# Side-chain swaps in a nanobody against a response regulator receiver protein

A protein surface that mixes hydrophobic and acidic side chains poses a chemical problem for a binder. Burying the hydrocarbon is favorable, but covering the neighboring carboxylates strips away their water, at a cost that must somehow be repaid. The site examined here, on a response regulator receiver protein from Bacillota, was such a surface, and the binder was a nanobody. All structures and outcomes below were computed, and none was tested by experiment.

Target sequence: MTDDFSVLVVDDNEINLMLMEDILDVMDIKKVKTIDSGIQAVQEIEANPNYDVVVMDICMPTMDGYEASKKLRHIGYKGRIVALTANLLSKEDPKFQEAMMDDILLKPIDLNMIKKVLCYT

Starting nanobody sequence: QVQLVESGGGLVQPGGSLRLSCVDSRSISGIWIMNWYRQAPGKERELVAALLFLGSTYYADSVKGRFTISRDNAKNTVYLQMRDLKPEDTAVYYCNLQLIAPGAENPWGQGTQVTVSS

This is the structural model for those sequences.
Amino acid sequence: MTDDFSVLVVDDNEINLMLMEDILDVMDIKKVKTIDSGIQAVQEIEANPNYDVVVMDICMPTMDGYEASKKLRHIGYKGRIVALTANLLSKEDPKFQEAMMDDILLKPIDLNMIKKVLCYT
Amino acid sequence: QVQLVESGGGLVQPGGSLRLSCVDSRSISGIWIMNWYRQAPGKERELVAALLFLGSTYYADSVKGRFTISRDNAKNTVYLQMRDLKPEDTAVYYCNLQLIAPGAENPWGQGTQVTVSS
């Protein structure tokens, strides 16, 4: 899990990006990149598609997390996409299903929930 | 009930310094963010600085290089050291604790006035 597991974190809020970096560091995940927009996330995956997980904030200006996820899938990203949201969201929600996302992280984030969601089991 | 108490505000000339304090009576553990916000008359409250639980710091562009946030865990106190103060820094300064846990209370302080005037 540790040295080879890679995470891309996408959130337009700099504090949220810093918080996620700190939380992932506590989990001993060393390959972490942070991006501050959906547009830049698409560009990053085009250049480097080998992230194991993308943690995608839903509420972002210009391109929200659903749109960004659709574009990632369109360009062929095959890893996991985990939605990050402050609102209750169901995997049965049409927007979540249309975006081809895999799982949900609710804000406020805690360490135990991140471990469960990022690690499959 | 959690209460945060700010202090250290006052009247200062441009170029001066102040150190704000924010005291929380509880020991804080887990995942947290301690924030300093400010609100000038007629303006929206804006984030000025944040200290994250592992020691990472954030500063608004308008205060980078002039303000420093720090914490003394033994005293449960977060400081905002403000240097090279400008009239634009005039505002009520608030501290705010965000506990990153379900159902957590995220208390605000009462605020402390900083006035930078020649």
């Amino acid at each position: 899990m540790t040295d080879d597991f890679s995470v891309l974190v996408v959130d337009d809020n700099e504090i949220n990006l810093m918080l996620m970096e700190d939380i992932l560091d506590v989990m001993d995940i060393k390959k972490v990149k942070t991006i501050d927009s959906g547009i830049q996330a698409v560009q990053e995956i085009e250049a480097n598609p080998n992230y194991d997980v993308v943690v995608m904030d839903i509420c972002m200006p210009t391109m929200d997390g659903y749109e960004a996820s659709k574009k990632l899938r369109h360009i062929g990203y095959k890893g996991r996409i985990v939605a990050l949201t402050a609102n209750l969201l169901s995997k049965e929600d049409p927007k979540f299903q249309e975006a081809m996302m895999d799982d949900i992280l609710l804000k406020p984030i805690d360490l135990n929930m991140i471990k469960k969601v990022l690690c499959y089991t | 009930q959690v209460q945060l108490v700010e202090s250290g505000g006052g009247l200062v000339q441009p170029g001066g310094s102040l150190r704000l304090s924010c005291v929380d009576s509880r020991s804080i553990s887990g995942i947290w963010i301690m924030n300093w916000y400010r609100q000038a008359p007629g303006k929206e409250r804006e984030l000025v600085a944040a200290l994250l639980f592992l020691g990472s710091t954030y500063y608004a562009d308008s205060v980078k290089g002039r303000f420093t946030i720090s914490r003394d865990n033994a005293k449960n106190t977060v400081y905002l050291q403000m240097r090279d103060l400008k009239p634009e820094d005039t505002a009520v300064y608030y501290c705010n604790l965000q506990l990153i846990a379900p159902g957590a209370e995220n208390p605000w302080g009462q605020g402390t006035q900083v006035t930078v005037s020649s």

Residues were numbered sequentially along each chain, not by an antibody scheme. The site was mostly helical, with the target's hydrophobic I15, M18, L19, I23, V26 and L111 set among its acidic E14, E21, D22 and D25, and a loop supplying P108, I109 and D110.

In the starting model, the nanobody's CDR2 made most of the contacts, through L52, F53, L54, S56 and Y58. Its I31 in CDR1 touched the target's I23, its framework L47 met I15, and its I100 in CDR3 reached L19, P108 and I109. Each mutant was made from, and compared with, the current lead, initially this starting design. Every swap was in the nanobody.

## Y58D

Y58D produced a far poorer predicted binder. The CDR2 tyrosine had rested against the target's E14, I15 and M18, whereas the mutant could not be placed reliably. Aspartate probably both removed the cover over the hydrophobic residues and brought a negative charge close to E14.

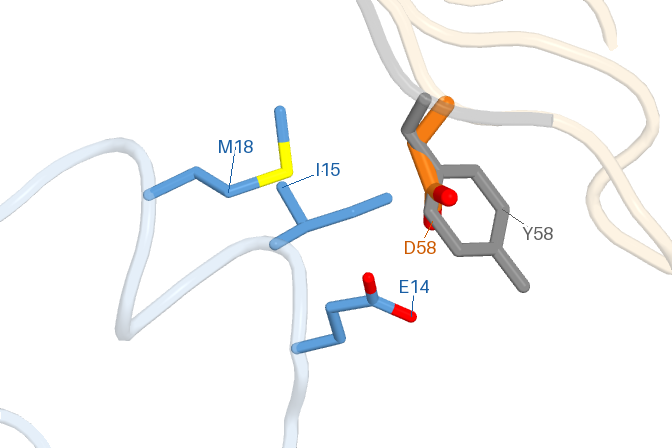
Y58D is shown with the target's E14, I15 and M18, with the old side chain gray, the new one orange and target residues blue, as in all close-ups. Here and below, any dashes link polar atoms that lie close in one sampled model; only those that persist from model to model count as bonds in the text.

## L54Y

With L54Y, the modelled interaction became much weaker. Leucine at this CDR2 position had lain against the target's D22 and V26, but tyrosine left the binding arrangement uncertain. The long, rigid ring may have fitted badly in a space that accommodated leucine.

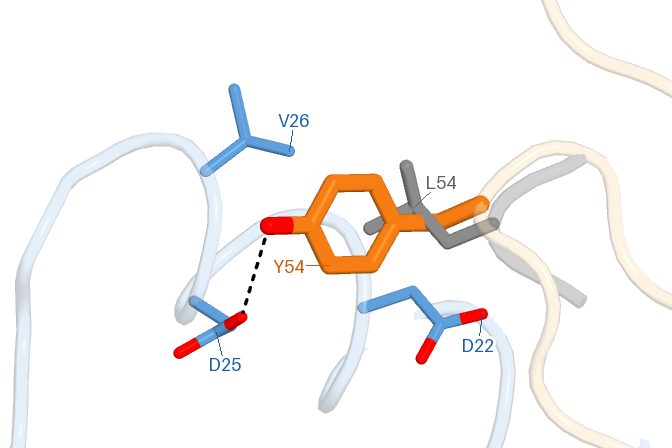
L54Y is shown beside the target's D22, D25 and V26.

## L54F+S56F

The double swap L54F+S56F ranked far lower. Before it, the nanobody's L54 had touched the target's D22 and V26, and its S56 had hydrogen-bonded to D22; afterwards, no dependable complex emerged. Phenylalanine cannot donate that bond, and the added rings may have crowded the helix, although their effects could not be separated.

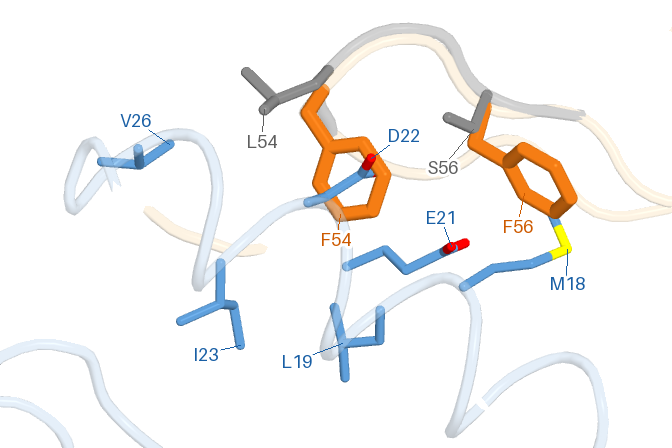
L54F+S56F is laid onto the earlier design's pose, with the target's M18, L19, E21, D22, I23 and V26.

## Y58F

Y58F was predicted to be harmless, ranking about level with the current lead without replacing it. Phenylalanine kept the contacts with the target's E14 and I15, though not with M18. The tyrosine hydroxyl therefore appeared to contribute little.

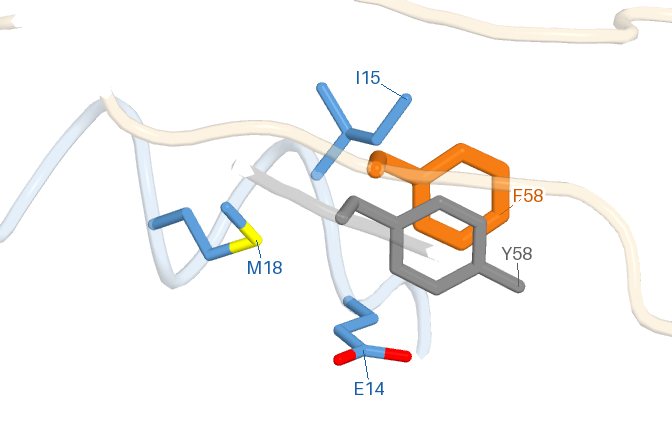
Y58F is shown against the target's E14, I15 and M18.

## I31F

Swapping I31 for phenylalanine, I31F, left the ranking essentially unchanged, and the current lead stood. The CDR1 isoleucine had touched the target's I23, and the ring reached V26 and L111 as well. There was evidently room here, but wider hydrophobic contact brought no predicted gain.

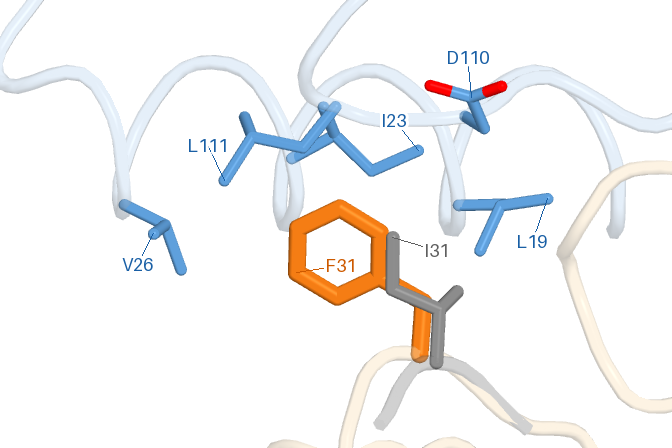
I31F is shown among the target's L19, I23, V26, D110 and L111.

## L54Y+S56N

L54Y+S56N brought a large predicted loss. In place of leucine's contacts with the target's D22 and V26 and serine's hydrogen bond to D22, there was no trustworthy interface. Asparagine can donate hydrogen bonds, but it did not rescue the tyrosine, which had been very costly alone. Its own effect remained unknown.

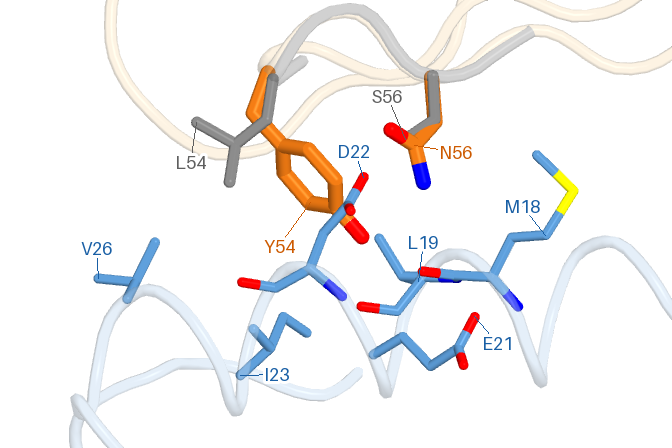
L54Y+S56N is overlaid on the earlier design's pose, near the target's M18, L19, E21, D22, I23 and V26.

## Y58W

Y58W was predicted to be helpful, and this mutant became the current lead. Like tyrosine, tryptophan lay against the target's E14, I15 and M18, but it also hydrogen-bonded to E14. An indole offers a broad nonpolar face with an NH donor on its edge, which plausibly suited a patch where hydrocarbon adjoined a carboxylate.

The gain came despite losses elsewhere in CDR2: F53 no longer touched the target's I23, L54 lost V26, and S56 lost its hydrogen bond to D22.

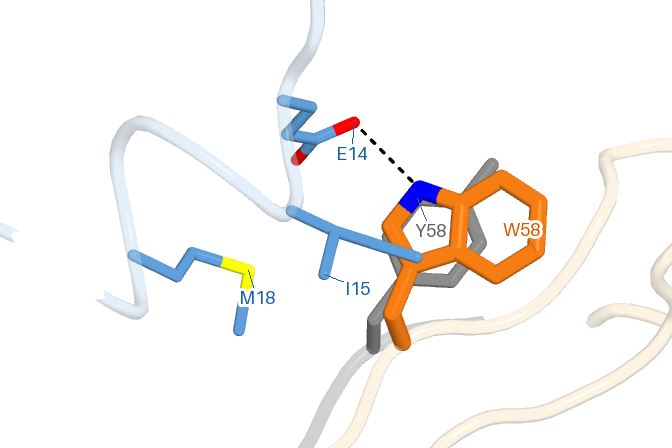
Y58W is shown alongside the target's E14, I15 and M18.

## L52G

L52G weakened the modelled interaction sharply. The leucine had covered the target's M18 and L19 in the middle of the site, and with glycine the nanobody had no well-defined placement. Removing the side chain probably left a hydrophobic gap and may also have loosened CDR2.

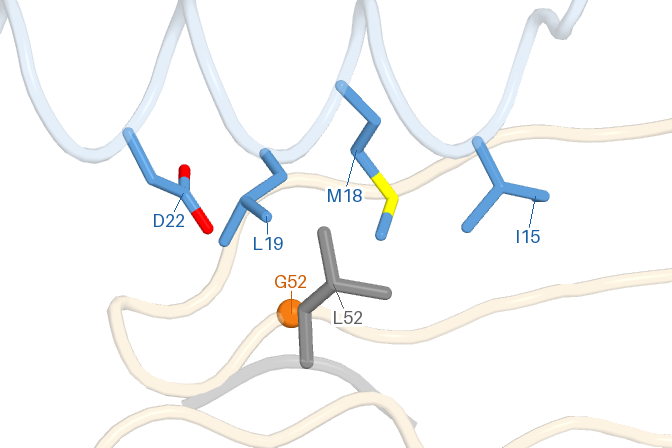
L52G is shown facing the target's I15, M18, L19 and D22.

## L54D+P102K

The mutant carrying L54D+P102K was a much poorer predicted binder. In the current lead, L54 met the target's D22, while P102 in CDR3 only grazed D110; the mutant's position on the target was unresolved. Aspartate could have repelled D22. Lysine might in principle have paired with D110, but it also removed proline's backbone constraint, so either swap could have contributed.

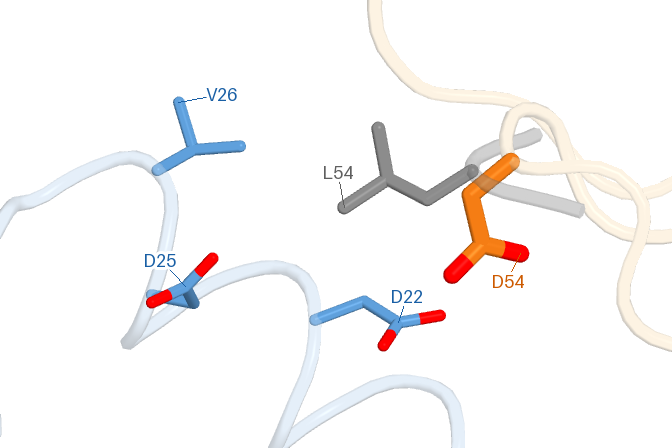
The L54D swap is shown near the target's D22, D25 and V26.

## I100L

I100L made no appreciable difference to the ranking and was not carried forward. In the current lead, the CDR3 isoleucine touched the target's I109, and leucine touched both I109 and L19. The two similarly sized aliphatic side chains seemed interchangeable here.

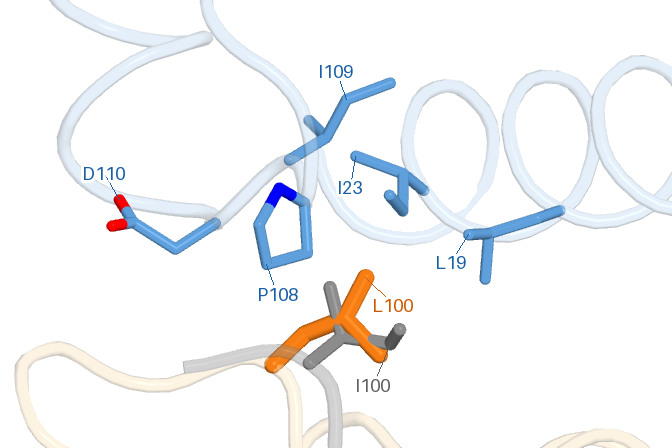
I100L is shown with the target's L19, I23, P108, I109 and D110.

## I33W+F53V

Together, I33W+F53V were predicted to be very harmful. I33 in CDR1 had contacted the target's L19, and F53 in CDR2 had contacted D22 and V26, but the mutant gave no reliable binding geometry. Tryptophan may have been too bulky beside L19, or valine too short to span the helix surface. The pair did not distinguish these explanations.

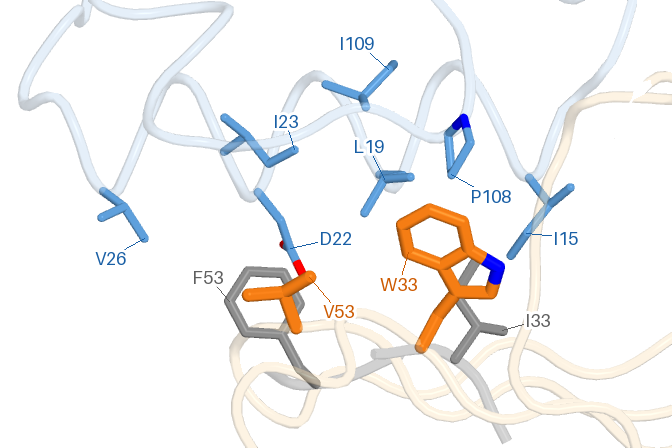
I33W+F53V is shown with the target's I15, L19, D22, I23, V26, P108 and I109.

## S56R

S56R strengthened the modelled interaction and joined W58 in the current lead. Serine had by then made only glancing contact with the target's M18 and D22. Arginine formed salt bridges with E21 and D22, lay along M18, and hydrogen-bonded to the M18 backbone. Nearby, the nanobody's F53 regained the target's I23, and L54 regained V26.

Arginine seemed to answer both sides of the site's chemistry, with a hydrocarbon stem for the methionine and a positive tip for the carboxylates.

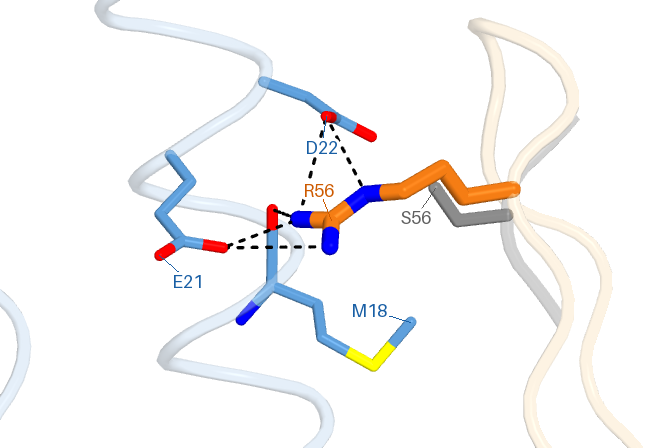
S56R is shown next to the target's M18, E21 and D22.

## I31P+L99I

I31P+L99I ranked higher, and both swaps passed into the current lead. Proline touched the target's I23 and L111, just as isoleucine had in the preceding lead. Position 99 in CDR3 made no persistent target contact with either side chain, and the neighboring I100 lost its contact with the target's I109.

These contacts did not explain the gain. Proline may have stiffened CDR1, or isoleucine may have adjusted CDR3, but neither swap was tried alone.

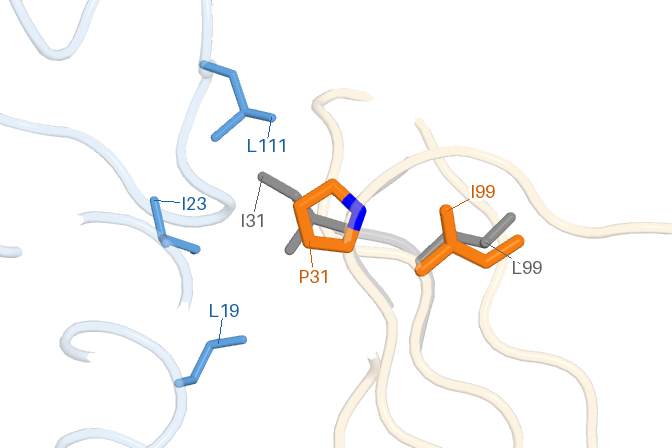
I31P+L99I is shown with the target's L19, I23 and L111.

## W58V

A predicted loss followed W58V. Valine still touched the target's I15 and M18, but gave up both the contact with E14 and the hydrogen bond to it. A small hydrophobic side chain apparently served only the nonpolar part of this patch.

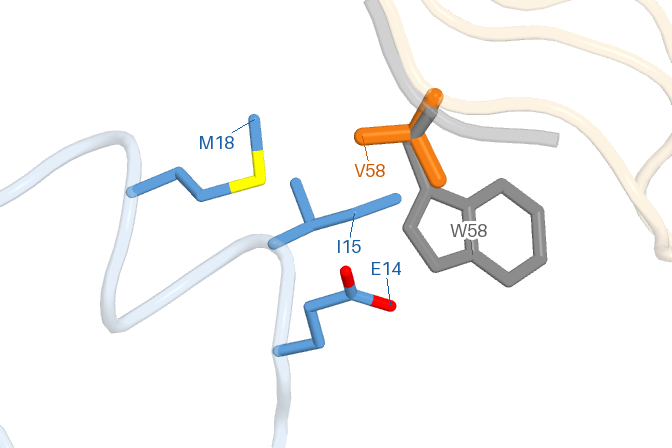
W58V is shown opposite the target's E14, I15 and M18.

## W58Y

The reversion W58Y ranked lower than the current lead. Tyrosine contacted the target's E14, I15 and M18, as tryptophan had, but made no hydrogen bond to E14. Tryptophan's advantage thus persisted after the intervening swaps, probably through its donor geometry, its larger ring, or both.

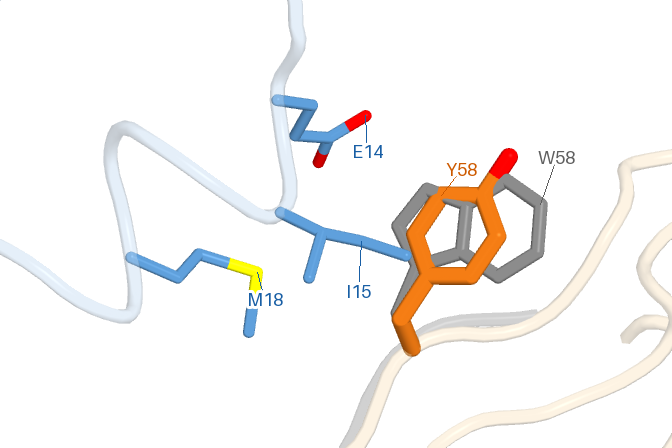
W58Y is shown against the target's E14, I15 and M18.

## L54I

L54I was predicted to be harmful. Isoleucine retained leucine's contact with the target's D22 but lost V26, and the nanobody's R56 lost its hydrogen bond to the M18 backbone. Because the two residues are isomers, shape was the likely cause: branching nearer the backbone may have altered the side chain's reach and disturbed CDR2.

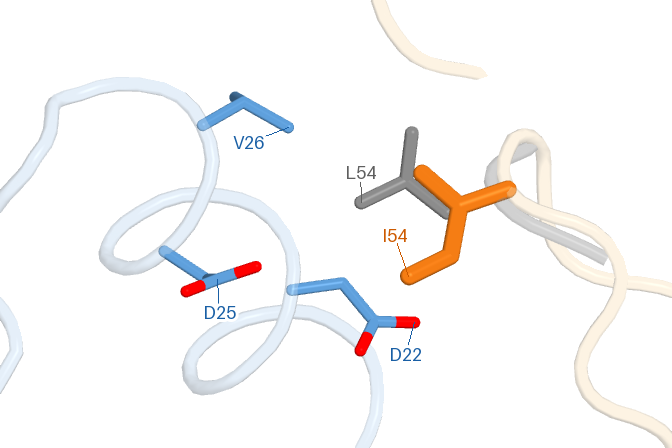
L54I is shown beside the target's D22, D25 and V26.

## P102L

Under P102L, the modelled interaction grew far weaker. The CDR3 proline had by then settled against the target's D110, whereas leucine made no lasting target contact. New contacts between the nanobody's L47 and the target's I15, and between I100 and I109, did not compensate. Proline may have held the loop in a useful shape, an inference also compatible with the earlier mutant containing P102K.

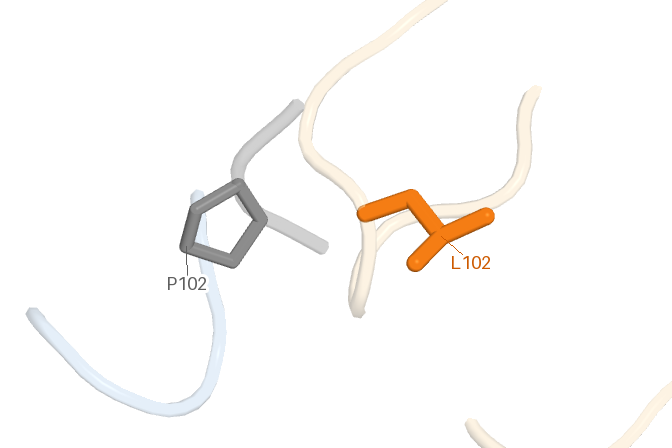
P102L is shown with the old binder laid onto the new pose, and no target residue is close enough to be drawn.

## I100F

I100F gave a poorer predicted binder. In the current lead, isoleucine touched the target's L19, and phenylalanine extended to P108 and I109 as well. The added contacts did not account for the loss. Since leucine had been tolerated in an earlier lead, the ring may have been too bulky or rigid for this position.

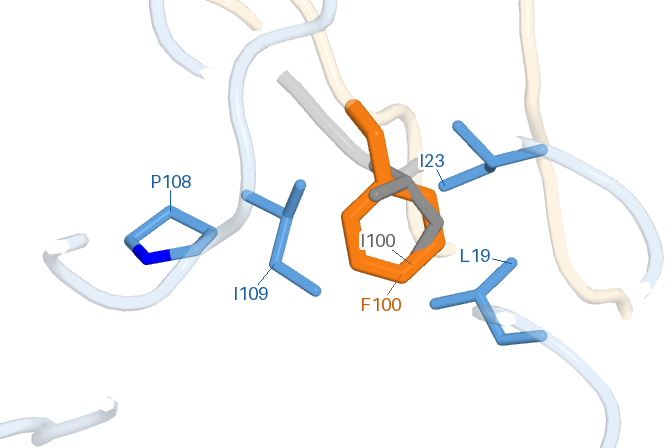
I100F is shown among the target's L19, I23, P108 and I109.

## The resulting design and what the target favored

The best design overall carried I31P+S56R+Y58W+L99I. It ranked far higher than the starting nanobody, and its interface was predicted with confidence.

Final nanobody sequence: QVQLVESGGGLVQPGGSLRLSCVDSRSISGPWIMNWYRQAPGKERELVAALLFLGRTWYADSVKGRFTISRDNAKNTVYLQMRDLKPEDTAVYYCNLQIIAPGAENPWGQGTQVTVSS

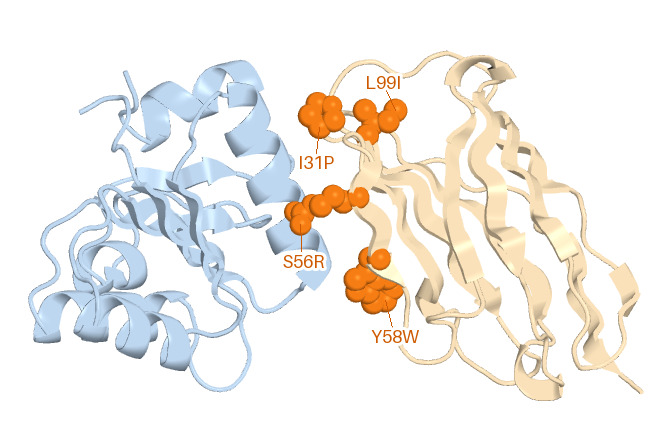
The whole final complex is shown with the target pale blue, the binder pale orange and the side chains that differ from the start as orange spheres.

The predictions favored a close-fitting hydrophobic center in CDR2, flanked by side chains that combined nonpolar surface with hydrogen-bond donors. At the center, the nanobody's L52 covered the target's M18 and L19, F53 spanned L19, D22, I23 and V26, and L54 met D22 and V26. Leucine was preferred at position 54 even over its isomer. On the flank, tryptophan at 58 covered I15 and M18 while bonding to E14, and arginine at 56 lay along M18 while pairing with E21 and D22.

The other loops supported this core with compact nonpolar residues. The nanobody's P31 met the target's I23 and L111, although its benefit was seen only together with I99. I33 and I100 touched L19, with leucine an apparently equivalent choice at 100, and proline was favored at 102, beside D110.

The predictions argued against aspartate facing the target's acidic helix, aromatic rings at 54 or 100, smaller side chains at 52 or 58, and replacement of P102. Touching more of the target was not enough in itself: the single swaps predicted to help were those that gave its carboxylates a polar partner while also covering the adjacent hydrophobic surface.